The starting design was a 66-residue minibinder that laid its first and third helices against strands of the target, a [ribosomal protein bS18]-alanine N-acetyltransferase from Clostridiaceae. All structures and binding outcomes described here were computed, and none was measured.

Target sequence: MDNITICKMQEVHVEDVYKISKDSFPMPWSKEELIKEVYRNKSCNLVALKDNKVIGFVQSWFFIDEADIINIAVNKKFRNNKIGHKLLIAVLENLKKSNIDTVFLEVRISNHQAEKLYKSVGFKVLYIRENYYMDGEDAYLMVLDIKNKNF

Starting binder sequence: MFFKRGADSRDDAAWRQALKQMMELARTIKDEDELERRLWEVVKELGLSDEIGEAVVNYAMDYYRQ

Computed backbone of the complex, before any changes:
């Protein structure tokens, strides 16, 4: 039976996170930056594991009562198994335990799959950040209030 | 993610503060007309543009009406 476990990102996971990040983002964080992220204060960084291998991850940062989801990505082989949704719910649960009321994120307007995922947990588009990405693409700024939300 | 285009998340300070205030009002005020009036006062007090003001007011009103 294949089991998916979600846990805190640790140094042992960074090599796998890096590989997923390279396949997912045009400007991935370096391994050295990811190691620093493991030890970053006021962050909630999680991985999804199958057979002790990282198959997805989420990075988030928080300050006072607000948080931002920085990155979320899933190994291509597992994208139809709701791993992104599991990661997203898990990070939101952890942020709520850290007394976060509101979660923000940006997503490329062309990334319909990610937008659909975020909407499925209740994120709404608040407005468009024009020319937000380095290649000039606009971003949706999305928001979710989690203060009274139960997951 | 990466590398917000020359803009820092703190450039959003006014409307993030407005939204925080608006959500608290939406959780506490019972009268819908009073709530809406108060939300638009927050927009004015914090100097939000019409576009952003409408977006945050609508978000808070949608929450209230649930």
């Amino acid at each position: 039976m294949d089991n998916i476990t979600i846990c805190k990102m640790q140094e042992v996971h960074v090599e796998d996170v890096y590989k997923i990040s390279k396949d997912s983002f045009p400007m991935p964080w370096s391994k050295e930056e990811l190691i620093k992220e493991v030890y970053r204060n006021k962050s909630c960084n999680l991985v999804a594991l199958k057979d002790n291998k990282v198959i997805g991850f989420v990075q988030s940062w928080f300050f006072i009562d607000e948080a931002d989801i920085i990155n979320i990505a899933v190994n291509k082989k597992f994208r139809n198994n709701k791993i992104g949704h599991k990661l997203l719910i898990a990070v939101l649960e952890n942020l709520k335990k850290s007394n976060i009321d509101t979660v923000f994120l940006e997503v490329r307007i062309s990334n319909h799959q990610a937008e659909k995922l975020y909407k499925s947990v209740g994120f709404k588009v608040l407005y468009i950040r024009e020319n937000y990405y380095m290649d000039g693409e606009d971003a949706y700024l999305m928001v979710l209030d989690i203060k009274n939300k139960n997951f | 993610m990466f590398f917000k285009r020359g803009a820092d998340s703190r450039d959003d300070a006014a409307w993030r503060q407005a939204l925080k205030q608006m959500m608290e009002l939406a959780r506490t005020i019972k009268d819908e007309d009073e709530l809406e009036r108060r939300l638009w006062e927050v927009v004015k007090e914090l100097g939000l543009s019409d576009e952003i003001g409408e977006a945050v007011v609508n978000y808070a009103m949608d929450y209230y009406r649930q």

In binder helix 1, Trp15 and Leu19 covered target Phe104, while Asp12, Arg16, Lys20 and Arg27 formed salt bridges. In helix 3, Ala55 and Val56 rested on target Leu126, and Tyr59 lay against target Lys124 and Val143. The binder's N-terminal loop reached target Phe25 and Asn131. Each variant was made from, and compared with, the best design so far, termed the incumbent.

The first variant changed Met1 to Asn and Arg5 to Ile, and predicted binding was reduced. In the N-terminal loop, Met1 had touched target Phe25, and Arg5 had hydrogen-bonded to the backbone of target Asn131. Either loss could have mattered, but the variant could not be placed reliably on the target.

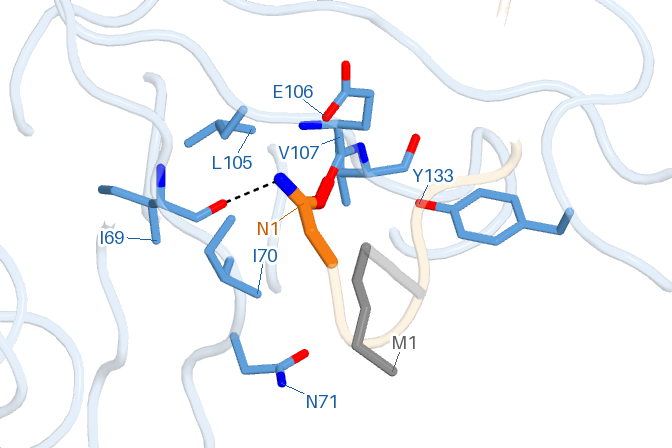
Met1 to Asn, with the old side chain in gray, the new one in orange and target residues, including Ile70, Asn71 and Tyr133, in blue. Throughout, dashed lines are the polar contacts of just the one model drawn; the text counts only contacts that most of the models share.

Mutating Arg16 to Leu in helix 1 was predicted to impair binding severely. The arginine had lain against target Phe104 and formed salt bridges with target Glu66 and Asp68. No dependable pose emerged with leucine, which is hydrophobic and offers that acidic pair no countercharge.

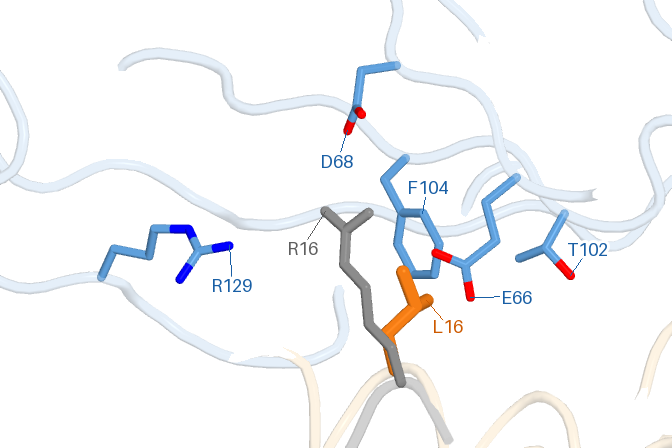
Arg16 to Leu beside target Glu66, Asp68 and Phe104.

Arg16 to Ile together with Met23 to Lys also greatly reduced predicted binding, and left the binder's position uncertain. Besides removing the same salt bridges, this variant replaced a helix 1 methionine that had rested against target Asp145, so the damage could not be apportioned.

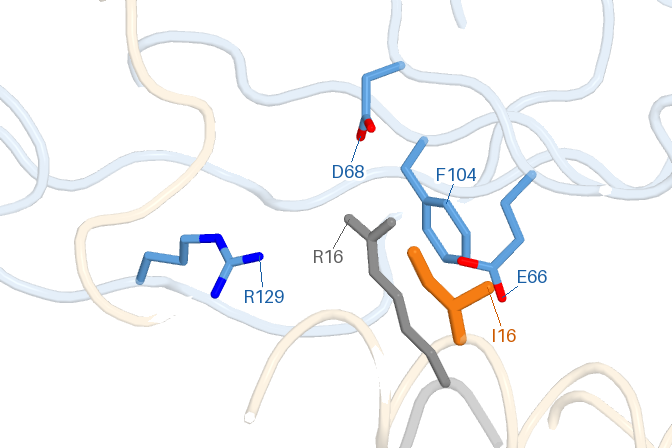
Arg16 to Ile near target Glu66, Asp68, Phe104 and Arg129.

With Glu51 to Lys in helix 3, predicted binding was improved. The glutamate had made no persistent contact, and the lysine only grazed target Glu130. Reversing the charge near an acidic residue plausibly helped, even without a salt bridge. This variant became the incumbent.

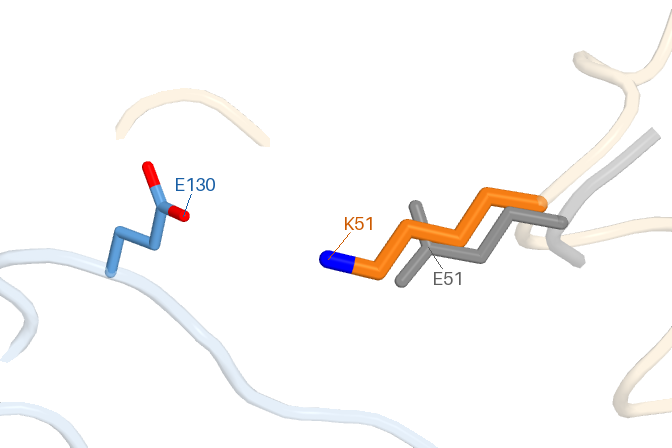
Glu51 to Lys and target Glu130.

Combining Asp8 to Arg with Tyr63 to Gly sharply reduced predicted binding. In the incumbent, loop residue Asp8 lay against target Tyr127, and Tyr63 in helix 3 brushed target Asp145 and Asn148. Arginine might have been repelled by target Arg129, or glycine might have loosened the helix, but there was no trustworthy pose to examine.

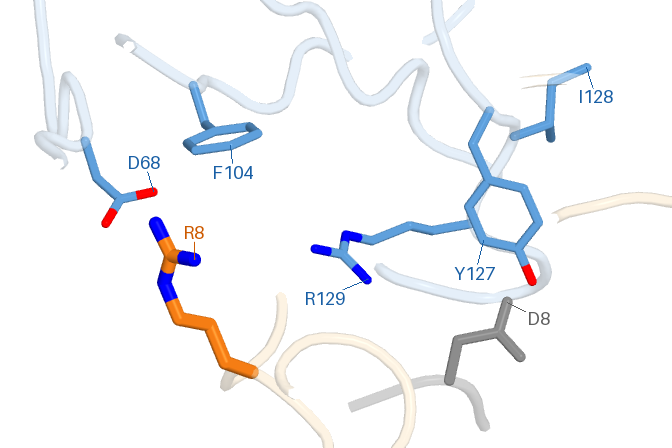
Asp8 to Arg near target Tyr127, Ile128 and Arg129.

The single mutation Ala55 to Gly was predicted to impair binding greatly. The alanine methyl group had projected from helix 3 onto target Leu126. Glycine removes that group and makes a helix more flexible, either of which might explain why the variant found no well-defined placement.

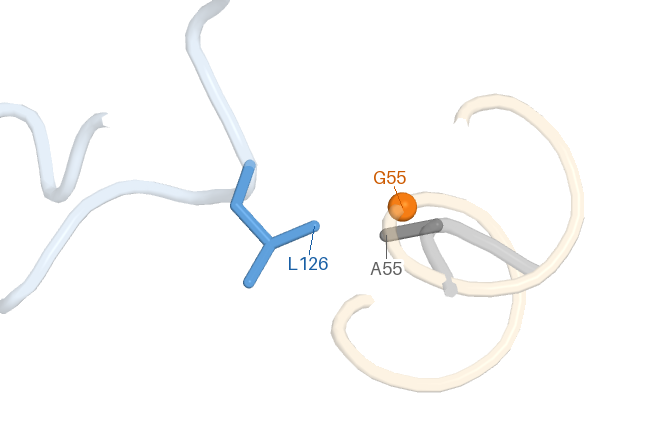
Ala55 to Gly opposite target Leu126.

When Arg5 to Pro was paired with Asp8 to Glu, predicted binding was reduced. The incumbent's Arg5 had hydrogen-bonded to the target backbone at Asn131 and Tyr133 and leaned on target Tyr132 and Met134. Proline, which cannot donate such bonds, kept no lasting contact. Glu8 gave up target Tyr127 for a marginal approach to target Arg129, so both mutations may have loosened the loop.

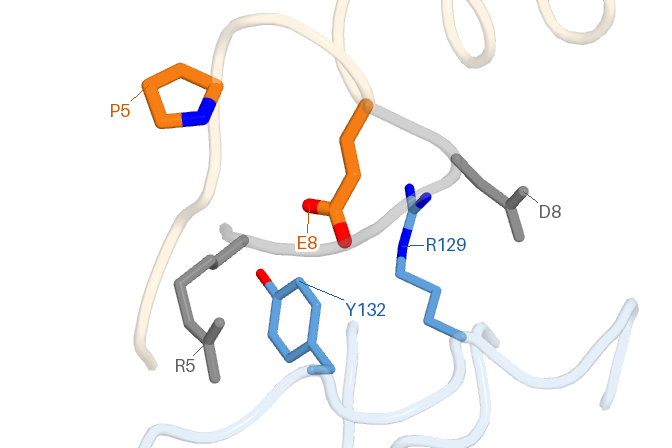
Arg5 to Pro and Asp8 to Glu, with target Arg129 and Tyr132.

A variant carrying Asp8 to Phe and Arg16 to Gln showed a large reduction in predicted binding and no reliable pose. Glutamine is polar but neutral, so it could not replace the salt bridges to target Glu66 and Asp68. The bulky ring introduced near target Tyr127 may also have contributed.

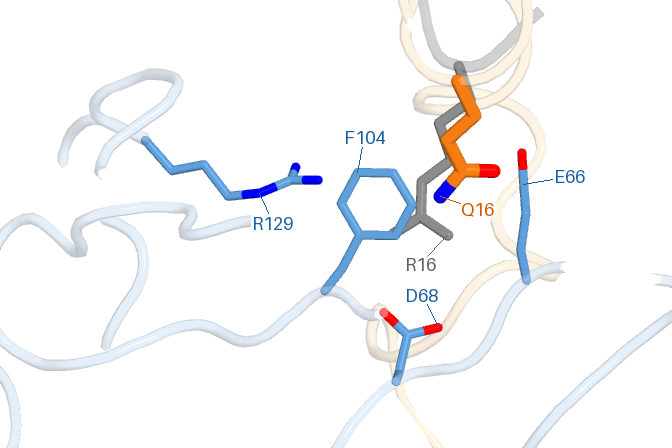
Arg16 to Gln among target Glu66, Asp68, Phe104 and Arg129.

Shortening Arg16 to Ala greatly reduced predicted binding. Alanine lacks both the charge to pair with the target's acids and the length that had let arginine lie along target Phe104. The resulting complex was too uncertain for new contacts to be assigned.

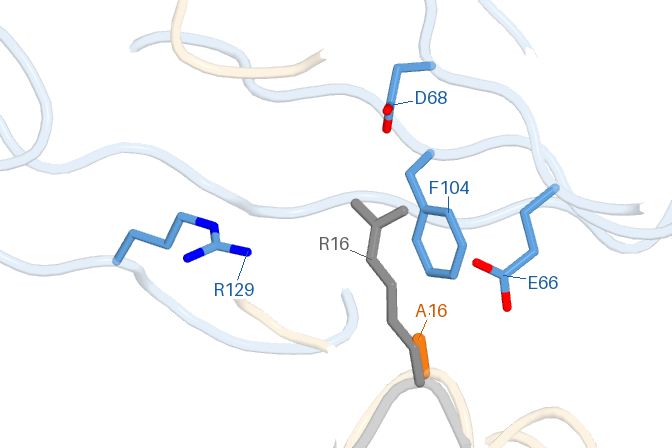
Arg16 to Ala, shown with target Glu66, Asp68 and Phe104.

Met23 to Lys, now tested alone, was predicted to impair binding severely. A lysine beside target Asp145 might have seemed complementary, yet no convincing pose formed. Methionine's nonpolar packing may have been more valuable, or the extra charge may have sat poorly between binder Lys20 and Arg27.

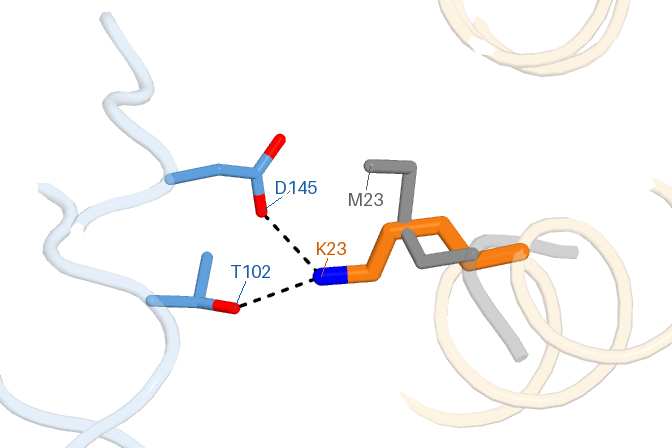
Met23 to Lys next to target Thr102 and Asp145.

Changing Met1 to Ile and Arg27 to Leu reduced predicted binding. In the incumbent, Met1 touched target Ile70, while Arg27 in helix 1 paired with target Asp145 and lay against target Lys147. Leucine could not keep that salt bridge, a plausible cost, although the pose was unresolved and neither mutation was isolated.

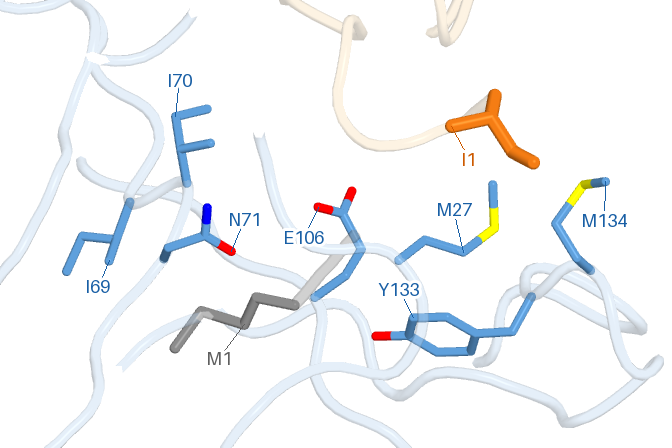
Met1 to Ile near target Met27, Ile70 and Tyr133.

When Phe2 to Arg was combined with Trp15 to Met, predicted binding was greatly improved. Phe2 had only skimmed target Met27 and Tyr132, whereas Arg2 lay against target Trp29 and formed a salt bridge with target Glu33, an aromatic and acidic setting suited to arginine. In helix 1, Trp15 had contacted target Phe104, Leu126 and Leu141, and the slimmer Met15 met target Phe104 and Tyr127.

The binder's loop also gained a salt bridge from Lys4 to target Glu106 and a hydrogen bond between the backbones of Arg5 and target Tyr132. Neither mutation could be credited separately, and both were carried forward with Lys51 in the new incumbent.

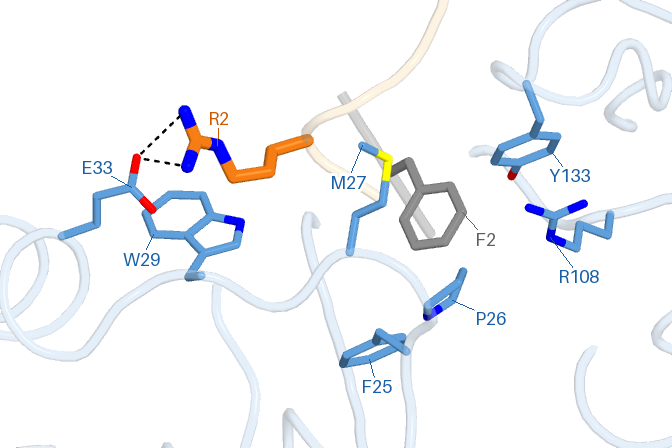
Phe2 to Arg with target Met27, Trp29 and Glu33.

Arg5 to Ile with Ile52 to Arg was predicted to impair binding markedly. Ile5 lost the arginine's hold on the target loop from Tyr132 to Met134. In helix 3, Arg52 still touched target Tyr127 but brought positive charge close to target Arg129, and binder Met15 slipped from target Phe104 and Tyr127 onto Leu126. Lost hydrogen bonds and charge repulsion were both credible causes.

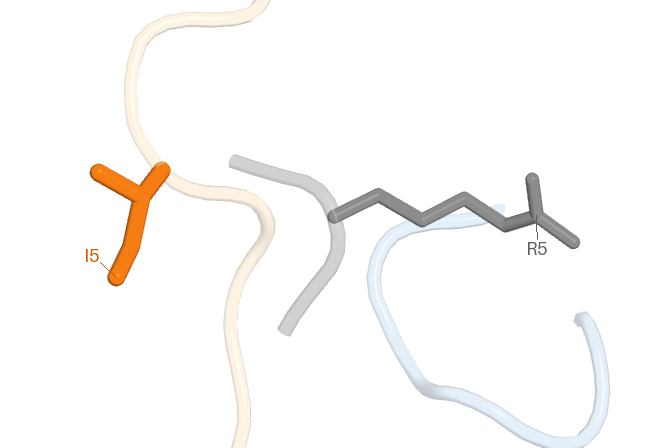
Arg5 to Ile, with no target residue near enough to be drawn.

With Arg16 to Met, predicted binding was greatly reduced. Methionine preserved the contact with target Phe104 but not the salt bridges, suggesting that packing alone was insufficient here. The binder shifted, and although its Asp12 gained a hydrogen bond to target Tyr127, its loop lost interactions at Phe3, Lys4 and Arg5.

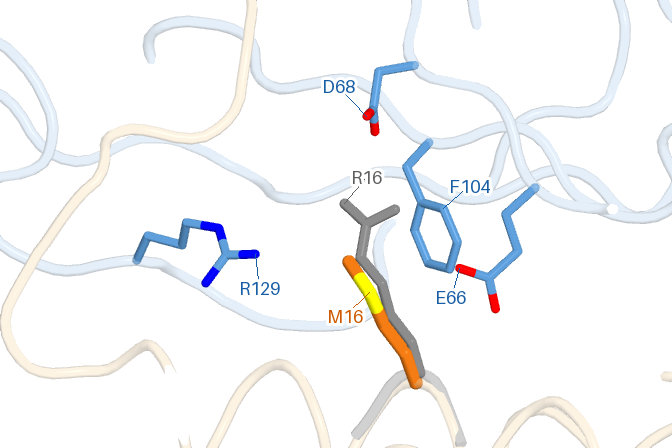
Arg16 to Met alongside target Glu66, Asp68 and Phe104.

Ala7 to Val plus Ala55 to Gly left predicted binding essentially unchanged, and the incumbent was retained. In the loop, Val7 lost the alanine's contact with target Arg129, while Gly55 left target Tyr127 and scarcely reached Leu126. Binder Lys4 lost its salt bridge, and Tyr59 gained packing against target Asp145. Gly55 had been very costly earlier, so perhaps the revised interface depended less on this position, though Val7 complicated the comparison.

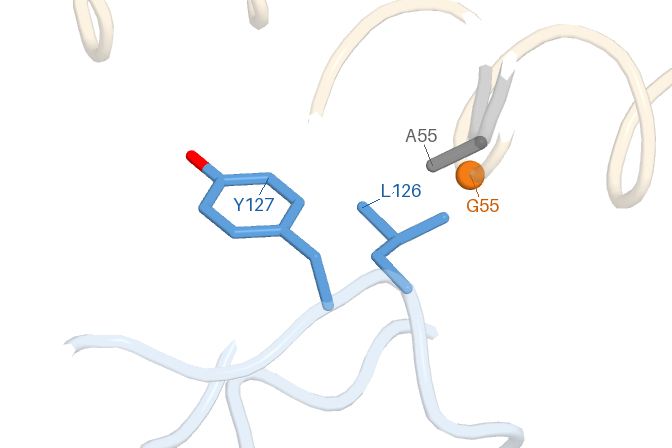
Ala55 to Gly facing target Leu126 and Tyr127.

The mutations Lys4 to Leu and Met15 to Phe together caused a steep fall in predicted binding. Leu4 touched target Met134 and made a backbone hydrogen bond to target Tyr132, but could not pair with target Glu106. Binder Phe3 left target Met27, and Arg5 lost its backbone pairing with target Tyr132. Phe15 added target Leu126 and Leu141 to methionine's contacts, but this broader packing apparently did not offset the changes in the loop and may even have encouraged them.

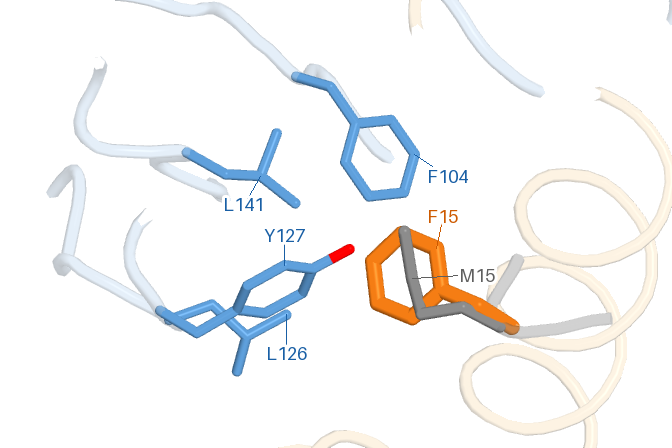
Met15 to Phe amid target Phe104, Leu126, Tyr127 and Leu141.

After Arg10 to Glu and Tyr63 to Phe, predicted binding was about the same. Position 10 in helix 1 made no sustained contact with either charge, and position 63 stayed at the fringe, near target Asp145. Binder Lys51 gained a contact with target Tyr127 without evident benefit, and neither mutation was kept.

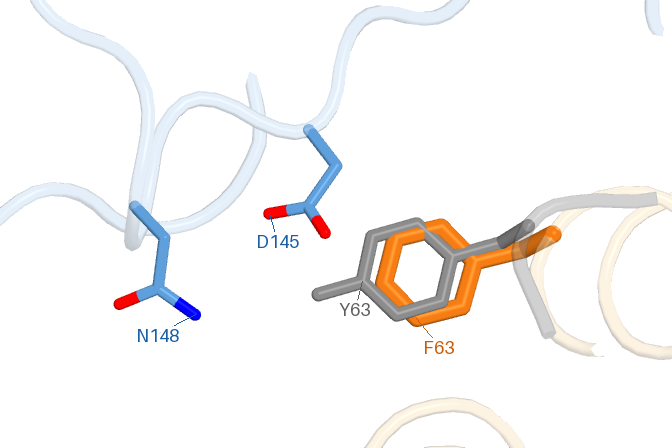
Tyr63 to Phe near target Asp145 and Asn148.

Phe3 to Tyr with Ile52 to Met was predicted to impair binding. The more polar ring at position 3 moved from target Met27 to target Tyr133. Met52 maintained the contact with target Tyr127, but binder Ala55 lost its own. Either rearrangement could have worsened the fit.

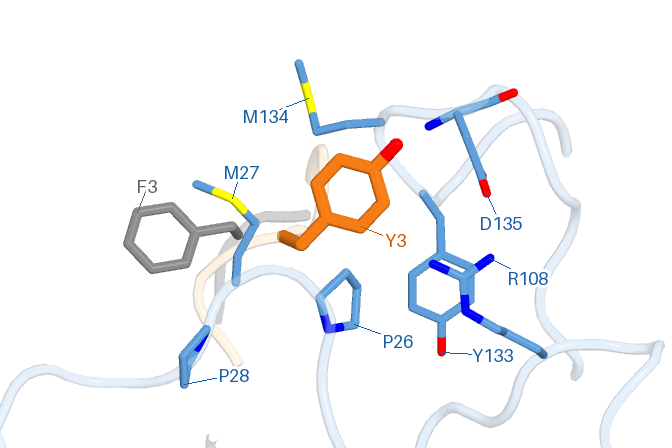
Phe3 to Tyr with target Met27, Pro28 and Tyr133.

On its own, Tyr63 to Phe left predicted binding effectively unchanged and was not adopted. Tyrosine had lightly touched target Asp145 and Asn148, and phenylalanine still grazed the former, so the hydroxyl appeared dispensable.

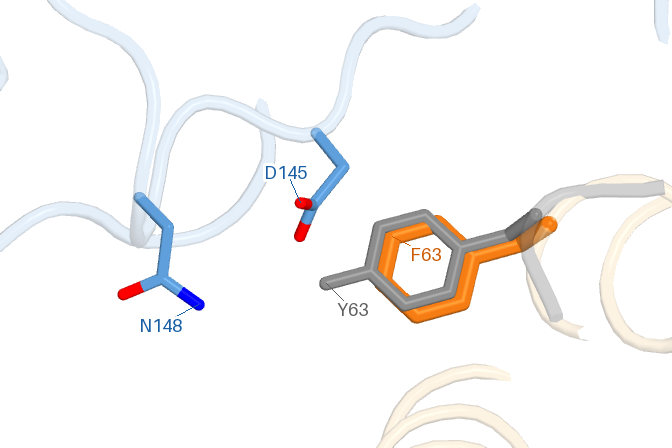
Tyr63 to Phe, shown with target Asp145 and Asn148.

The best design overall carried Phe2 to Arg, Trp15 to Met and Glu51 to Lys. Its interface was modelled with confidence, and its predicted binding was greatly improved over the start.

Final binder sequence: MRFKRGADSRDDAAMRQALKQMMELARTIKDEDELERRLWEVVKELGLSDKIGEAVVNYAMDYYRQ

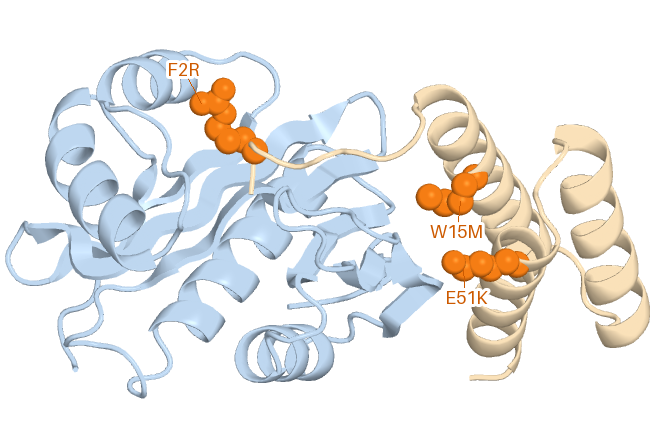
The final complex, with the target in pale blue, the binder in pale orange and the mutated side chains Arg2, Met15 and Lys51 as orange spheres.

Taken together, the predictions favored a hydrophobic center bordered by matched charges. Binder Met15 and Leu19 covered target Phe104, while Ile52, Ala55, Val56 and Tyr59 covered the patch around target Leu126 and Tyr127. The clearest preference was for Arg16 opposite target Glu66 and Asp68, since every variant with a neutral replacement fared far worse. Binder Asp12, Lys20 and Arg27 paired with target Arg129, Asp65 and Asp145, respectively, though none was tested alone. Lysine was preferred to glutamate at position 51, where it ultimately hydrogen-bonded to the backbone of target Ile128.

In the binder's loop, the favored arrangement placed Arg2 by target Trp29 and Glu33, Phe3 on target Met27, Lys4 at target Glu106 and Arg5 along the target backbone from Tyr132 to Met134, although this evidence came from paired mutations. Positions 10 and 63 tolerated glutamate and phenylalanine, respectively. The predictions argued against neutralizing Arg16 or putting lysine at position 23 and, less certainly, against removing the loop's basic side chains, placing arginine at position 52 or introducing glycine into helix 3.